The target is a bacterial 2-C-methyl-D-erythritol 2,4-cyclodiphosphate synthase, an enzyme of isoprenoid precursor synthesis. The site is a largely polar surface formed by two helical stretches and the neighbouring loops and strands.

Target sequence: MRVGHGYDVHKLVEGRKLILGGVEIPHEKGLLGHSDADVLAHAIMDAILGAAALGDIGKHFPDTDDKFKGADSIKLLEHVGMLINEKKYTISNIDSTIIAQRPKLAPYIEKMRKNIANALNIEEDQVNIKATTEEGLGFTGKGEGIASHAVALIFKANS

Starting minibinder, 79 residues: NDAEKDLAEDLFFAYNITRQIRRVGRFQRELLEEIARGGSEEEIEDLASQVARASEKLAFLIRLMIKAKAEQAERAARQ

The two are predicted to dock like this:
Amino acid sequence: MRVGHGYDVHKLVEGRKLILGGVEIPHEKGLLGHSDADVLAHAIMDAILGAAALGDIGKHFPDTDDKFKGADSIKLLEHVGMLINEKKYTISNIDSTIIAQRPKLAPYIEKMRKNIANALNIEEDQVNIKATTEEGLGFTGKGEGIASHAVALIFKANS
Amino acid sequence: NDAEKDLAEDLFFAYNITRQIRRVGRFQRELLEEIARGGSEEEIEDLASQVARASEKLAFLIRLMIKAKAEQAERAARQ
């Protein structure tokens, strides 16, 4: 069994769509980034890559590579799933936290779970997503950005 | 040793391919059911997309298995 952790953060700005776990969420601000800035998907990708000791998103999907510009982060997540399968790793489970003061995320969590599970070709009960605020404290609590943590457990049959 | 590695690969493929076949079948059944109940065009399109995506992953796993079995056979032939 191998564990990996991922963390990502993006600034909230006007004029961008808010996409988390492949779900577009109605809100006056969205997340700034080269891709769709899906901070949850990015944290999950980093957790899986970390568990496999394959580096991070930046190694595999560089900002300088035009084929990934504007990419849908759920499609990149699907690619990460294939990459670890090439190494004969299987995902056991994923747990995650979205840290956001606004908007309220509870109505969208079930769809996020489905999108992530389907992208990775795993079951929904292998994916958990929690949302919390920062109690109005710091940049997430002041509505300046959204952050996410993720943990992934992977295994090989010969281990 | 090579026997332990080959067994681990075989178990990986047996587990992942079996699950993937079941996932493709599940999405196919859900698509048929959604059509039968007169579901929205959006839901039907989404289920069709999931069938396609799951089928592509199954093909990927099978190609990976074929490559692994060829490598196992090459090692066996060199001994």
């Amino acid at each position: 069994m191998r564990v990996g952790h991922g963390y990502d953060v993006h600034k909230l700005v006007e004029g961008r769509k808010l996409i988390l776990g492949g779900v577009e969420i109605p809100h006056e601000k969205g997340l700034l980034g080269h891709s769709d800035a899906d901070v949850l998907a990015h944290a999950i990708m980093d957790a899986i890559l970390g568990a496999a000791a394959l580096g991070d998103i930046g190694k595999h999907f560089p900002d300088t590579d035009d084929k990934f510009k504007g990419a849908d982060s759920i499609k990149l997540l699907e690619h990460v799933g294939m990459l670890i399968n090439e190494k004969k790793y299987t995902i056991s489970n994923i747990d995650s936290t979205i840290i956001a003061q606004r908007p309220k995320l509870a109505p969208y969590i079930e769809k996020m779970r489905k999108n992530i599970a389907n992208a990775l070709n795993i079951e929904e009960d292998q994916v958990n997503i929690k949302a919390t605020t920062e109690e109005g404290l710091g940049f997430t609590g002041k509505g300046e950005g959204i952050a996410s943590h993720a943990v992934a457990l992977i295994f090989k049959a010969n281990s | 040793n090579d026997a332990e590695k080959d067994l681990a690969e075989d178990l990986f493929f047996a587990y992942n391919i079996t699950r993937q076949i079941r996932r493709v079948g599940r999405f196919q059944r859900e698509l048929l059911e959604e059509i039968a109940r007169g579901g929205s065009e959006e839901e039907i399109e989404d289920l069709a997309s999931q069938v396609a995506r799951a089928s592509e992953k199954l093909a990927f796993l099978i190609r990976l298995m074929i490559k692994a079995k060829a490598e196992q056979a090459e090692r066996a032939a060199r001994q």

At the outset, binder helix 1 lays aromatic side chains against target K88, Y89 and T90 and points arginines toward E123, while helix 2 lies across target M82, N85 and E86. Every structure here, and every gain, loss or tie, is computed rather than measured.

How would you categorise the binder edits R23I, Q50S and L64V together: affinity-enhancing, affinity-reducing or affinity-neutral?

Prediction: Strongly affinity-reducing. Binder R23 hydrogen-bonds to target N118 and the I122 backbone and forms a salt bridge with E123, none of which an isoleucine side chain can do. That is a plausible cause, but this candidate cannot be placed reliably on the target, and the other edits may contribute.

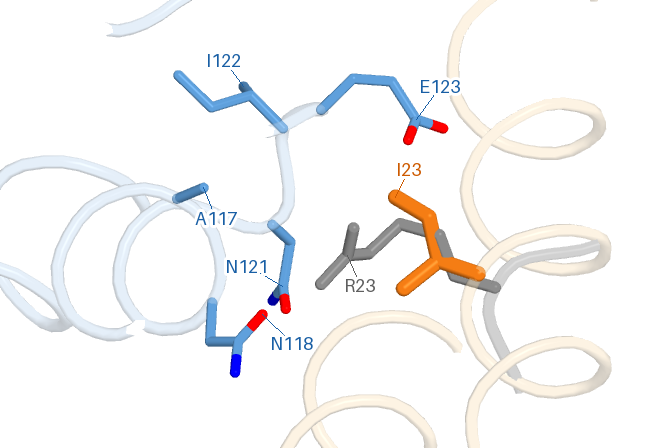
R23I near target N118, I122 and E123, with the old side chain gray, the new one orange and target residues blue. Each close-up shows one of several predicted models, with close polar atoms joined by dashes; only those that persist from model to model count as bonds in the text.

Do A8R and F12L weaken or strengthen the binder's grip?

Prediction: They weaken it greatly. Binder F12 rests against target N85, K88 and Y89, while A8 grazes target A157. Leucine may fill the ring's space poorly, or arginine may crowd the edge; no dependable model of the complex emerges to settle it.

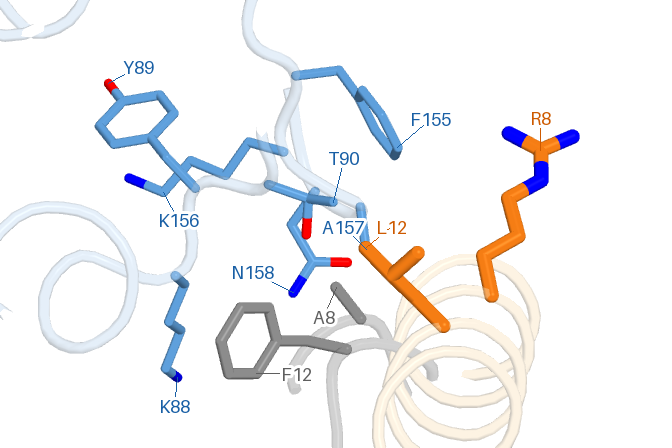
F12L and A8R beside target K88, Y89 and A157.

Up, down or flat: binding after L11D and D46F?

Prediction: Flat. Binder position 11 trades packing against target A157 for a hydrogen bond to N158, and the new F46 only brushes target N118. These peripheral positions seem tolerant, but neither edit is kept.

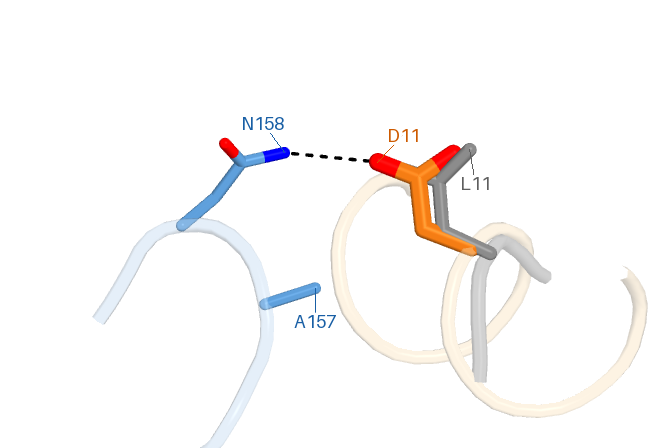
L11D beside target A157 and N158.

Is binding worse or better with L11I, F13A and R53A?

Prediction: Much worse. In the starting design, binder L11 leans on target A157, F13 covers target K88, and R53 skims target E78 and A119. Cutting two large side chains back to alanine probably removes useful surface, though the candidate's placement is too uncertain to tell.

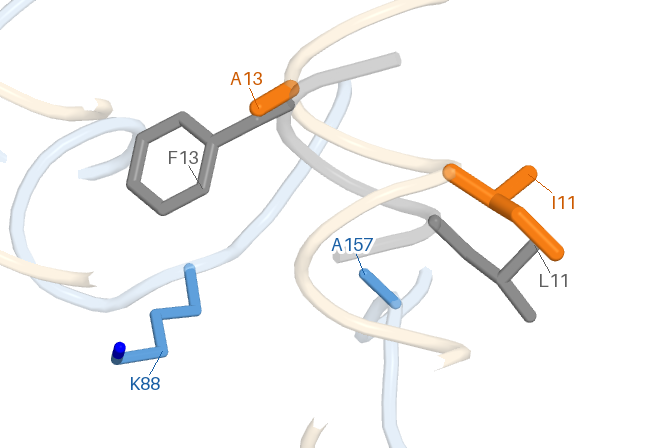
L11I and F13A with target A157 and K88.

Which category fits F12Y with L61I: affinity-enhancing, reducing or neutral?

Prediction: Strongly affinity-reducing. Binder Y12 gains hydrogen bonding to target N85 but leaves Y89. Binder I61 also settles against N85, while K57 loses its bond to it. The new hydroxyl may be competing for an occupied partner, so an added hydrogen bond need not be a net gain.

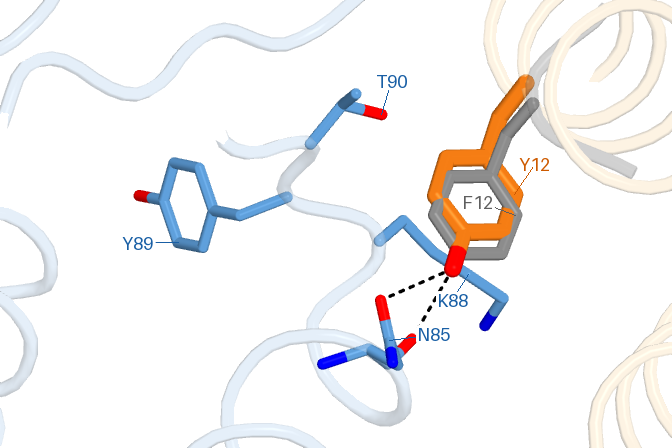
F12Y among target N85, K88, Y89 and T90.

Would you say Q20M and D46E weaken or strengthen the grip?

Prediction: They strengthen it. Binder M20 gives up glutamine's hydrogen bond to target N121 but still lies against it, and binder R19 switches from target Q126 to the N121 backbone. Binder E46 just reaches target K114 and N118. Methionine may cover N121 without the cost of burying a polar group. Both edits enter the best design so far.

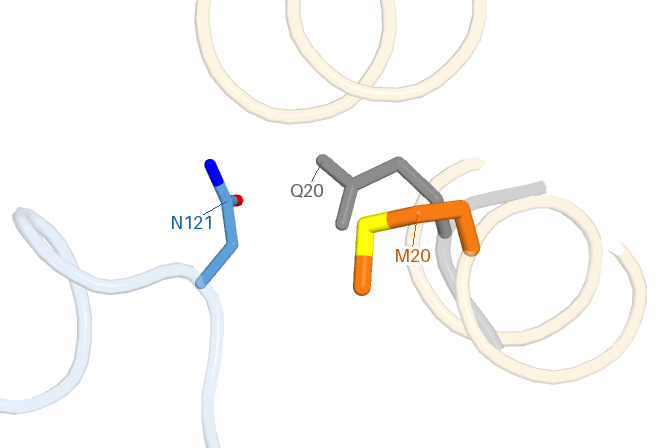
Q20M beside target N121.

Up, down or flat after Q50N, E56R and K57R?

Prediction: Up. Binder E56 sat near the like-charged target E78, whereas R56 forms a salt bridge with it. Binder R57 keeps lysine's bond to target N85, adds bonds to the E78 and L120 backbones, and lies over G81 and M82. Binder N50 stays against target N118. Charge matching and arginine's broad hydrogen-bonding head probably both help, and all three edits are carried forward.

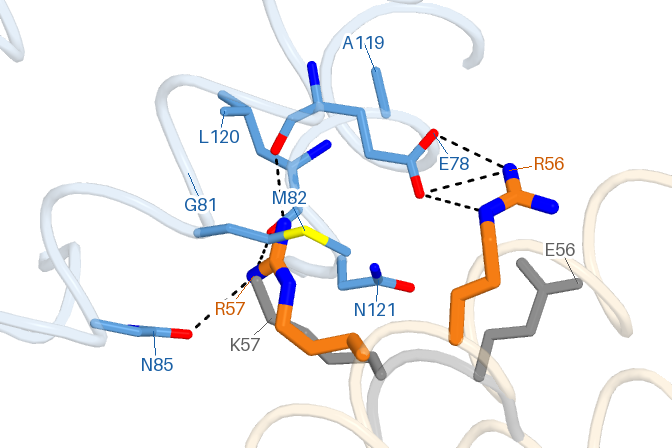
K57R and E56R with target E78, G81, M82, N85 and L120.

Is binding worse or better with N50F, A54Y and L61M?

Prediction: Much worse. Binder Y54 reaches target N118 and N121, but F50 hardly meets N118, and M61 simply preserves contact with target N85. Binder E46 loses a salt bridge to target K111, and R53 loses packing against target E78 and A119. The added bulk may wedge helix 2 out of position.

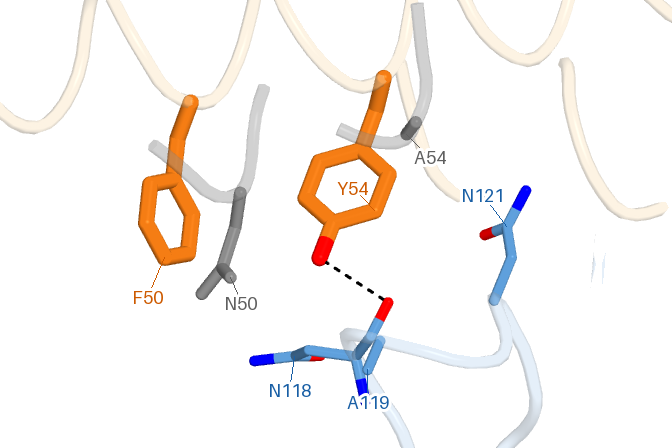
A54Y and N50F near target N118, A119 and N121.

Are F13H and R57E affinity-enhancing, reducing or neutral?

Prediction: Strongly affinity-reducing. Binder E57 still bonds to target N85, but a carboxylate cannot donate hydrogen bonds to backbone carbonyls, and it brings negative charge toward target E78. Binder H13 also slips away from target K88, so both edits may cost something.

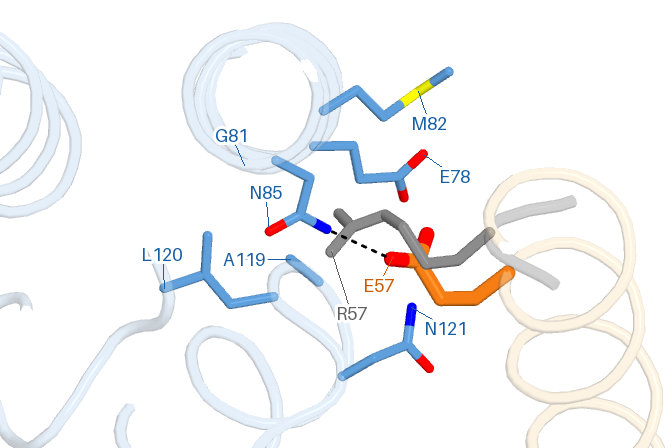
R57E with target E78, N85, L120 and N121.

Can you tell me whether R56K and L64K weaken or strengthen the grip?

Prediction: They weaken it. Binder K56 keeps the salt bridge to target E78 and touches M82, while binder K64 adds a salt bridge to target E86. These contacts look favorable and do not explain the decline.

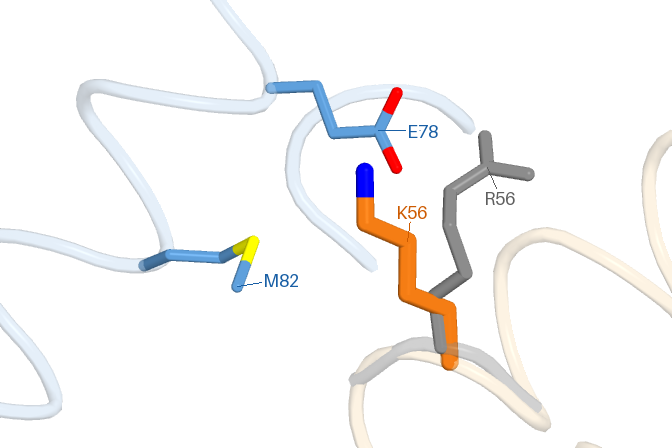
R56K beside target E78 and M82.

Does binding go up, go down or stay flat after R23A and L64F?

Prediction: Far down. Alanine at binder position 23 abandons target N118, N121, I122 and E123. Binder F64 reaches target K88, but F13 loses its hold there. The missing arginine network is the likeliest cause, although it is not tested alone.

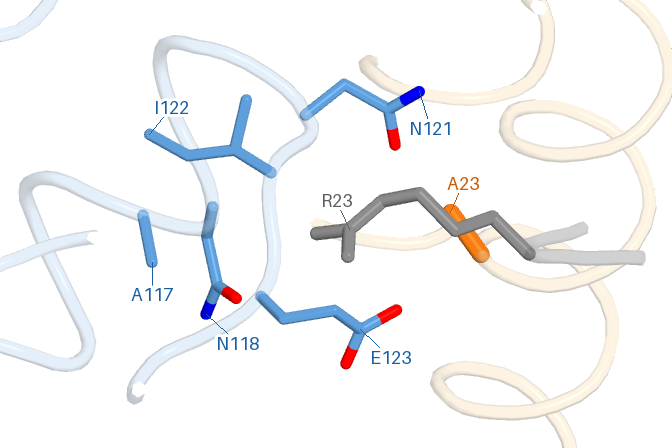
R23A near target N118, N121, I122 and E123.

Is binding worse or better with D6N and M20Q?

Prediction: Worse. Binder position 6 stays clear of the target. Binder Q20 regains its hydrogen bond to target N121, but R19 loses the N121 backbone and R23 shifts onto it, giving up bonds to target N118 and I122. Glutamine seems to disturb its neighbours' bonding.

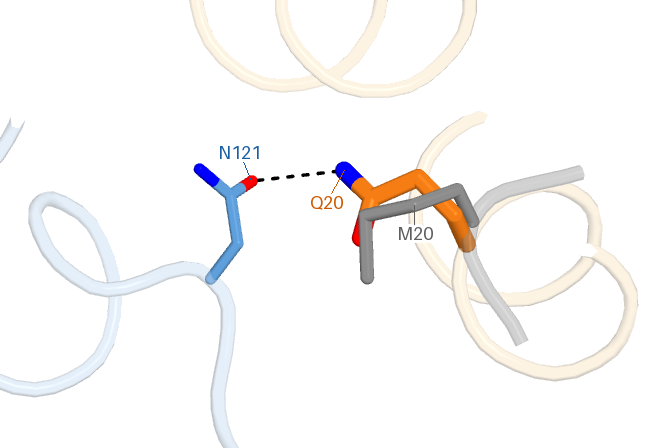
M20Q beside target N121.

How would you class F12H with R53K: affinity-enhancing, reducing or neutral?

Prediction: Strongly affinity-reducing. Binder H12 bonds to the target K88 backbone but no longer covers N85. Binder K53 retains only the salt bridge to target E78, losing packing on E78 and A119 and a backbone bond to N121. Keeping a ring and a charge is apparently not enough.

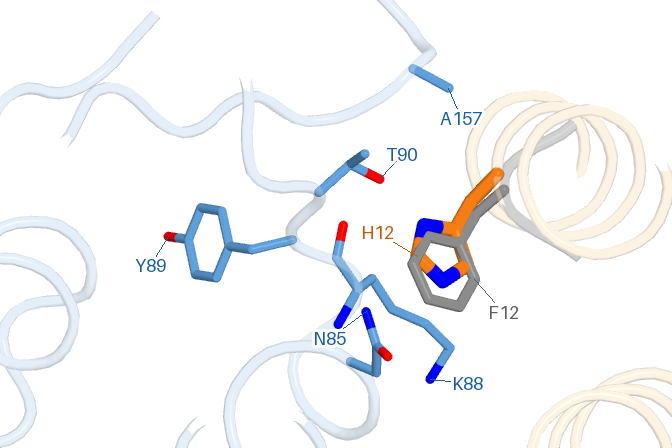
F12H among target N85, K88, Y89 and T90.

Do M20Q, F27L and A68S weaken or strengthen the grip?

Prediction: They weaken it. Binder L27 loses a faint contact with target N118, and position 68 remains off the interface. Again binder Q20 bonds to target N121 while R19 lets go of that residue's backbone. The repetition supports a preference for methionine at position 20.

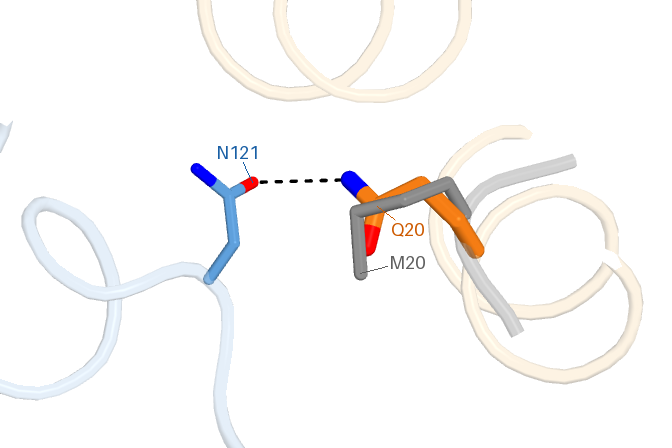
M20Q with target N121.

Up, down or flat: binding after R19I and R57K?

Prediction: Down. Binder I19 makes no lasting contact with the target. Binder K57 holds target M82 and N85 but drops the bonds to the E78 and L120 backbones. Both edits remove bonds to the target's main chain, which may explain the loss.

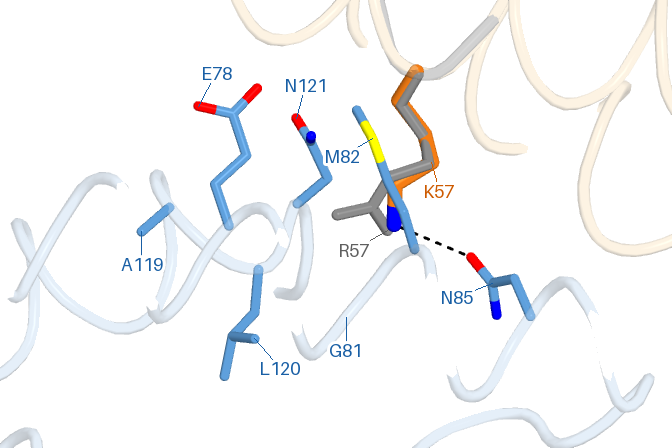
R57K with target E78, M82, N85 and L120.

Is binding worse or better with F12I, R23K and N50A?

Prediction: Much worse. The edits remove the binder's ring from target N85 and K88, replace the arginine spanning target N118 to E123, and trim a side chain resting on N118. No trustworthy bound arrangement results, so the damage cannot be apportioned.

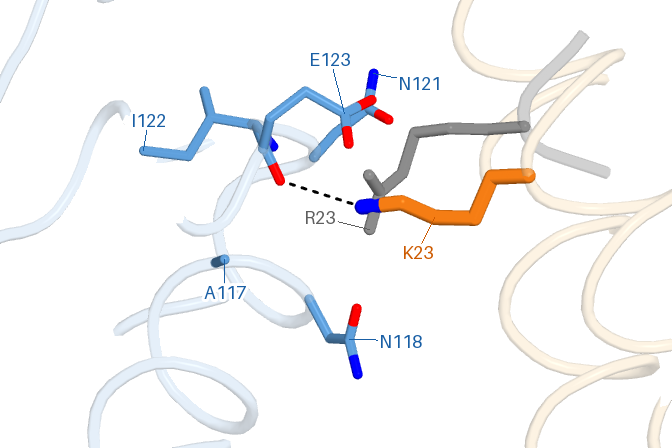
R23K near target N118, N121, I122 and E123.

Where do R19Q, N50L and R56H belong: affinity-enhancing, reducing or neutral?

Prediction: Strongly affinity-reducing. Binder Q19 loses the target N121 backbone, and H56 touches target M82 instead of pairing with E78. Binder L50 still meets target N118. The shorter, largely uncharged replacements for the arginines probably lack both reach and attraction.

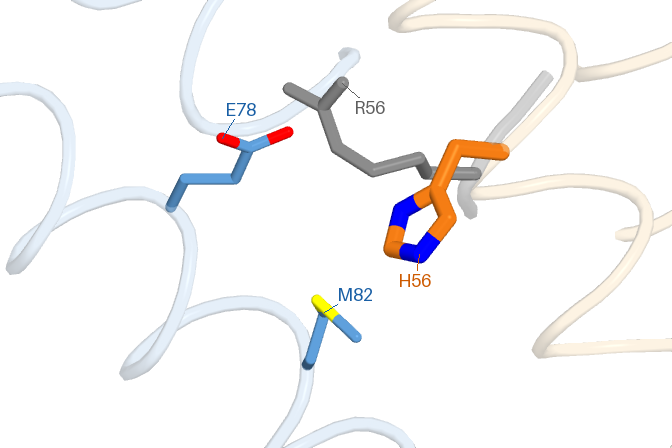
R56H beside target E78 and M82.

Would you expect F12L and R53L to weaken or strengthen the grip?

Prediction: They weaken it greatly. Binder L12 moves from target N85 and K88 to F155, K156 and A157, while binder F13 and Y15 lose their packing, suggesting that helix 1 shifts. Binder L53 touches target E78 but cannot pair with its charge.

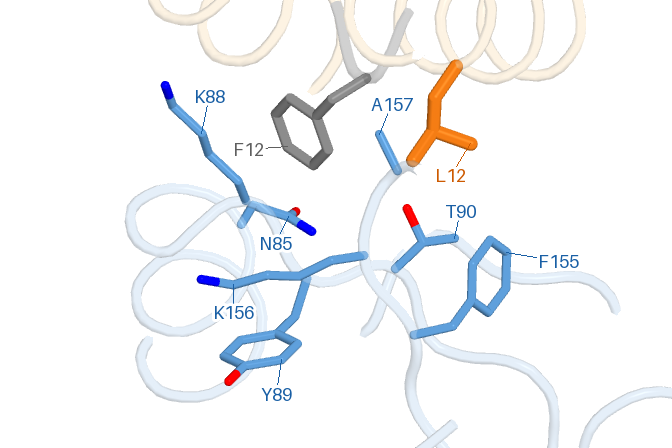
F12L with target N85, K88, F155, K156 and A157.

The best design overall carries Q20M, D46E, Q50N, E56R and K57R. It is predicted to bind far better than the start, with a confidently modelled interface.

Final sequence: NDAEKDLAEDLFFAYNITRMIRRVGRFQRELLEEIARGGSEEEIEELASNVARASRRLAFLIRLMIKAKAEQAERAARQ

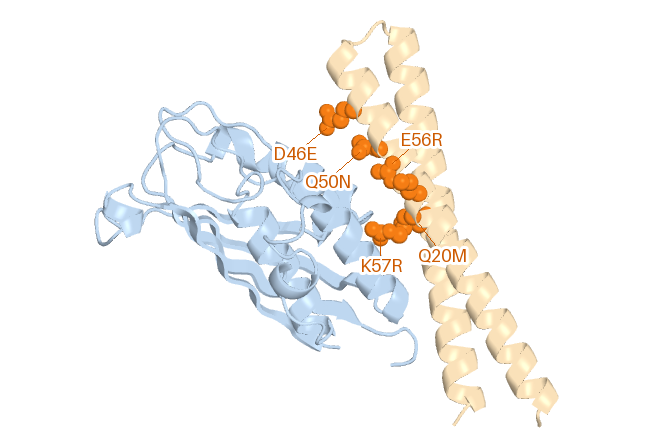
The whole final complex, with the target pale blue, the binder pale orange and side chains that differ from the start as orange spheres.

What, then, does this target want from a binder? Since edits came in groups, each preference is an inference. On binder helix 1, the predictions favor phenylalanines at 12 and 13 around target K88, methionine at 20 against target N121, and arginines at 19 and 23 to bond with the target's N121 to E123 loop. On helix 2, they favor arginines at 53, 56 and 57 around target E78, with 57 also reaching target N85 and nearby backbone. Binder E46 and N50 accompany these, meeting target K111 and N118.

The predictions disfavor acidic side chains near target E78, bulky rings at binder positions 50 and 54 together, and every replacement tried for binder F12 or R23. Even lysine appears a poor substitute for the interface arginines, and a new hydrogen bond seems of little use when it displaces existing ones.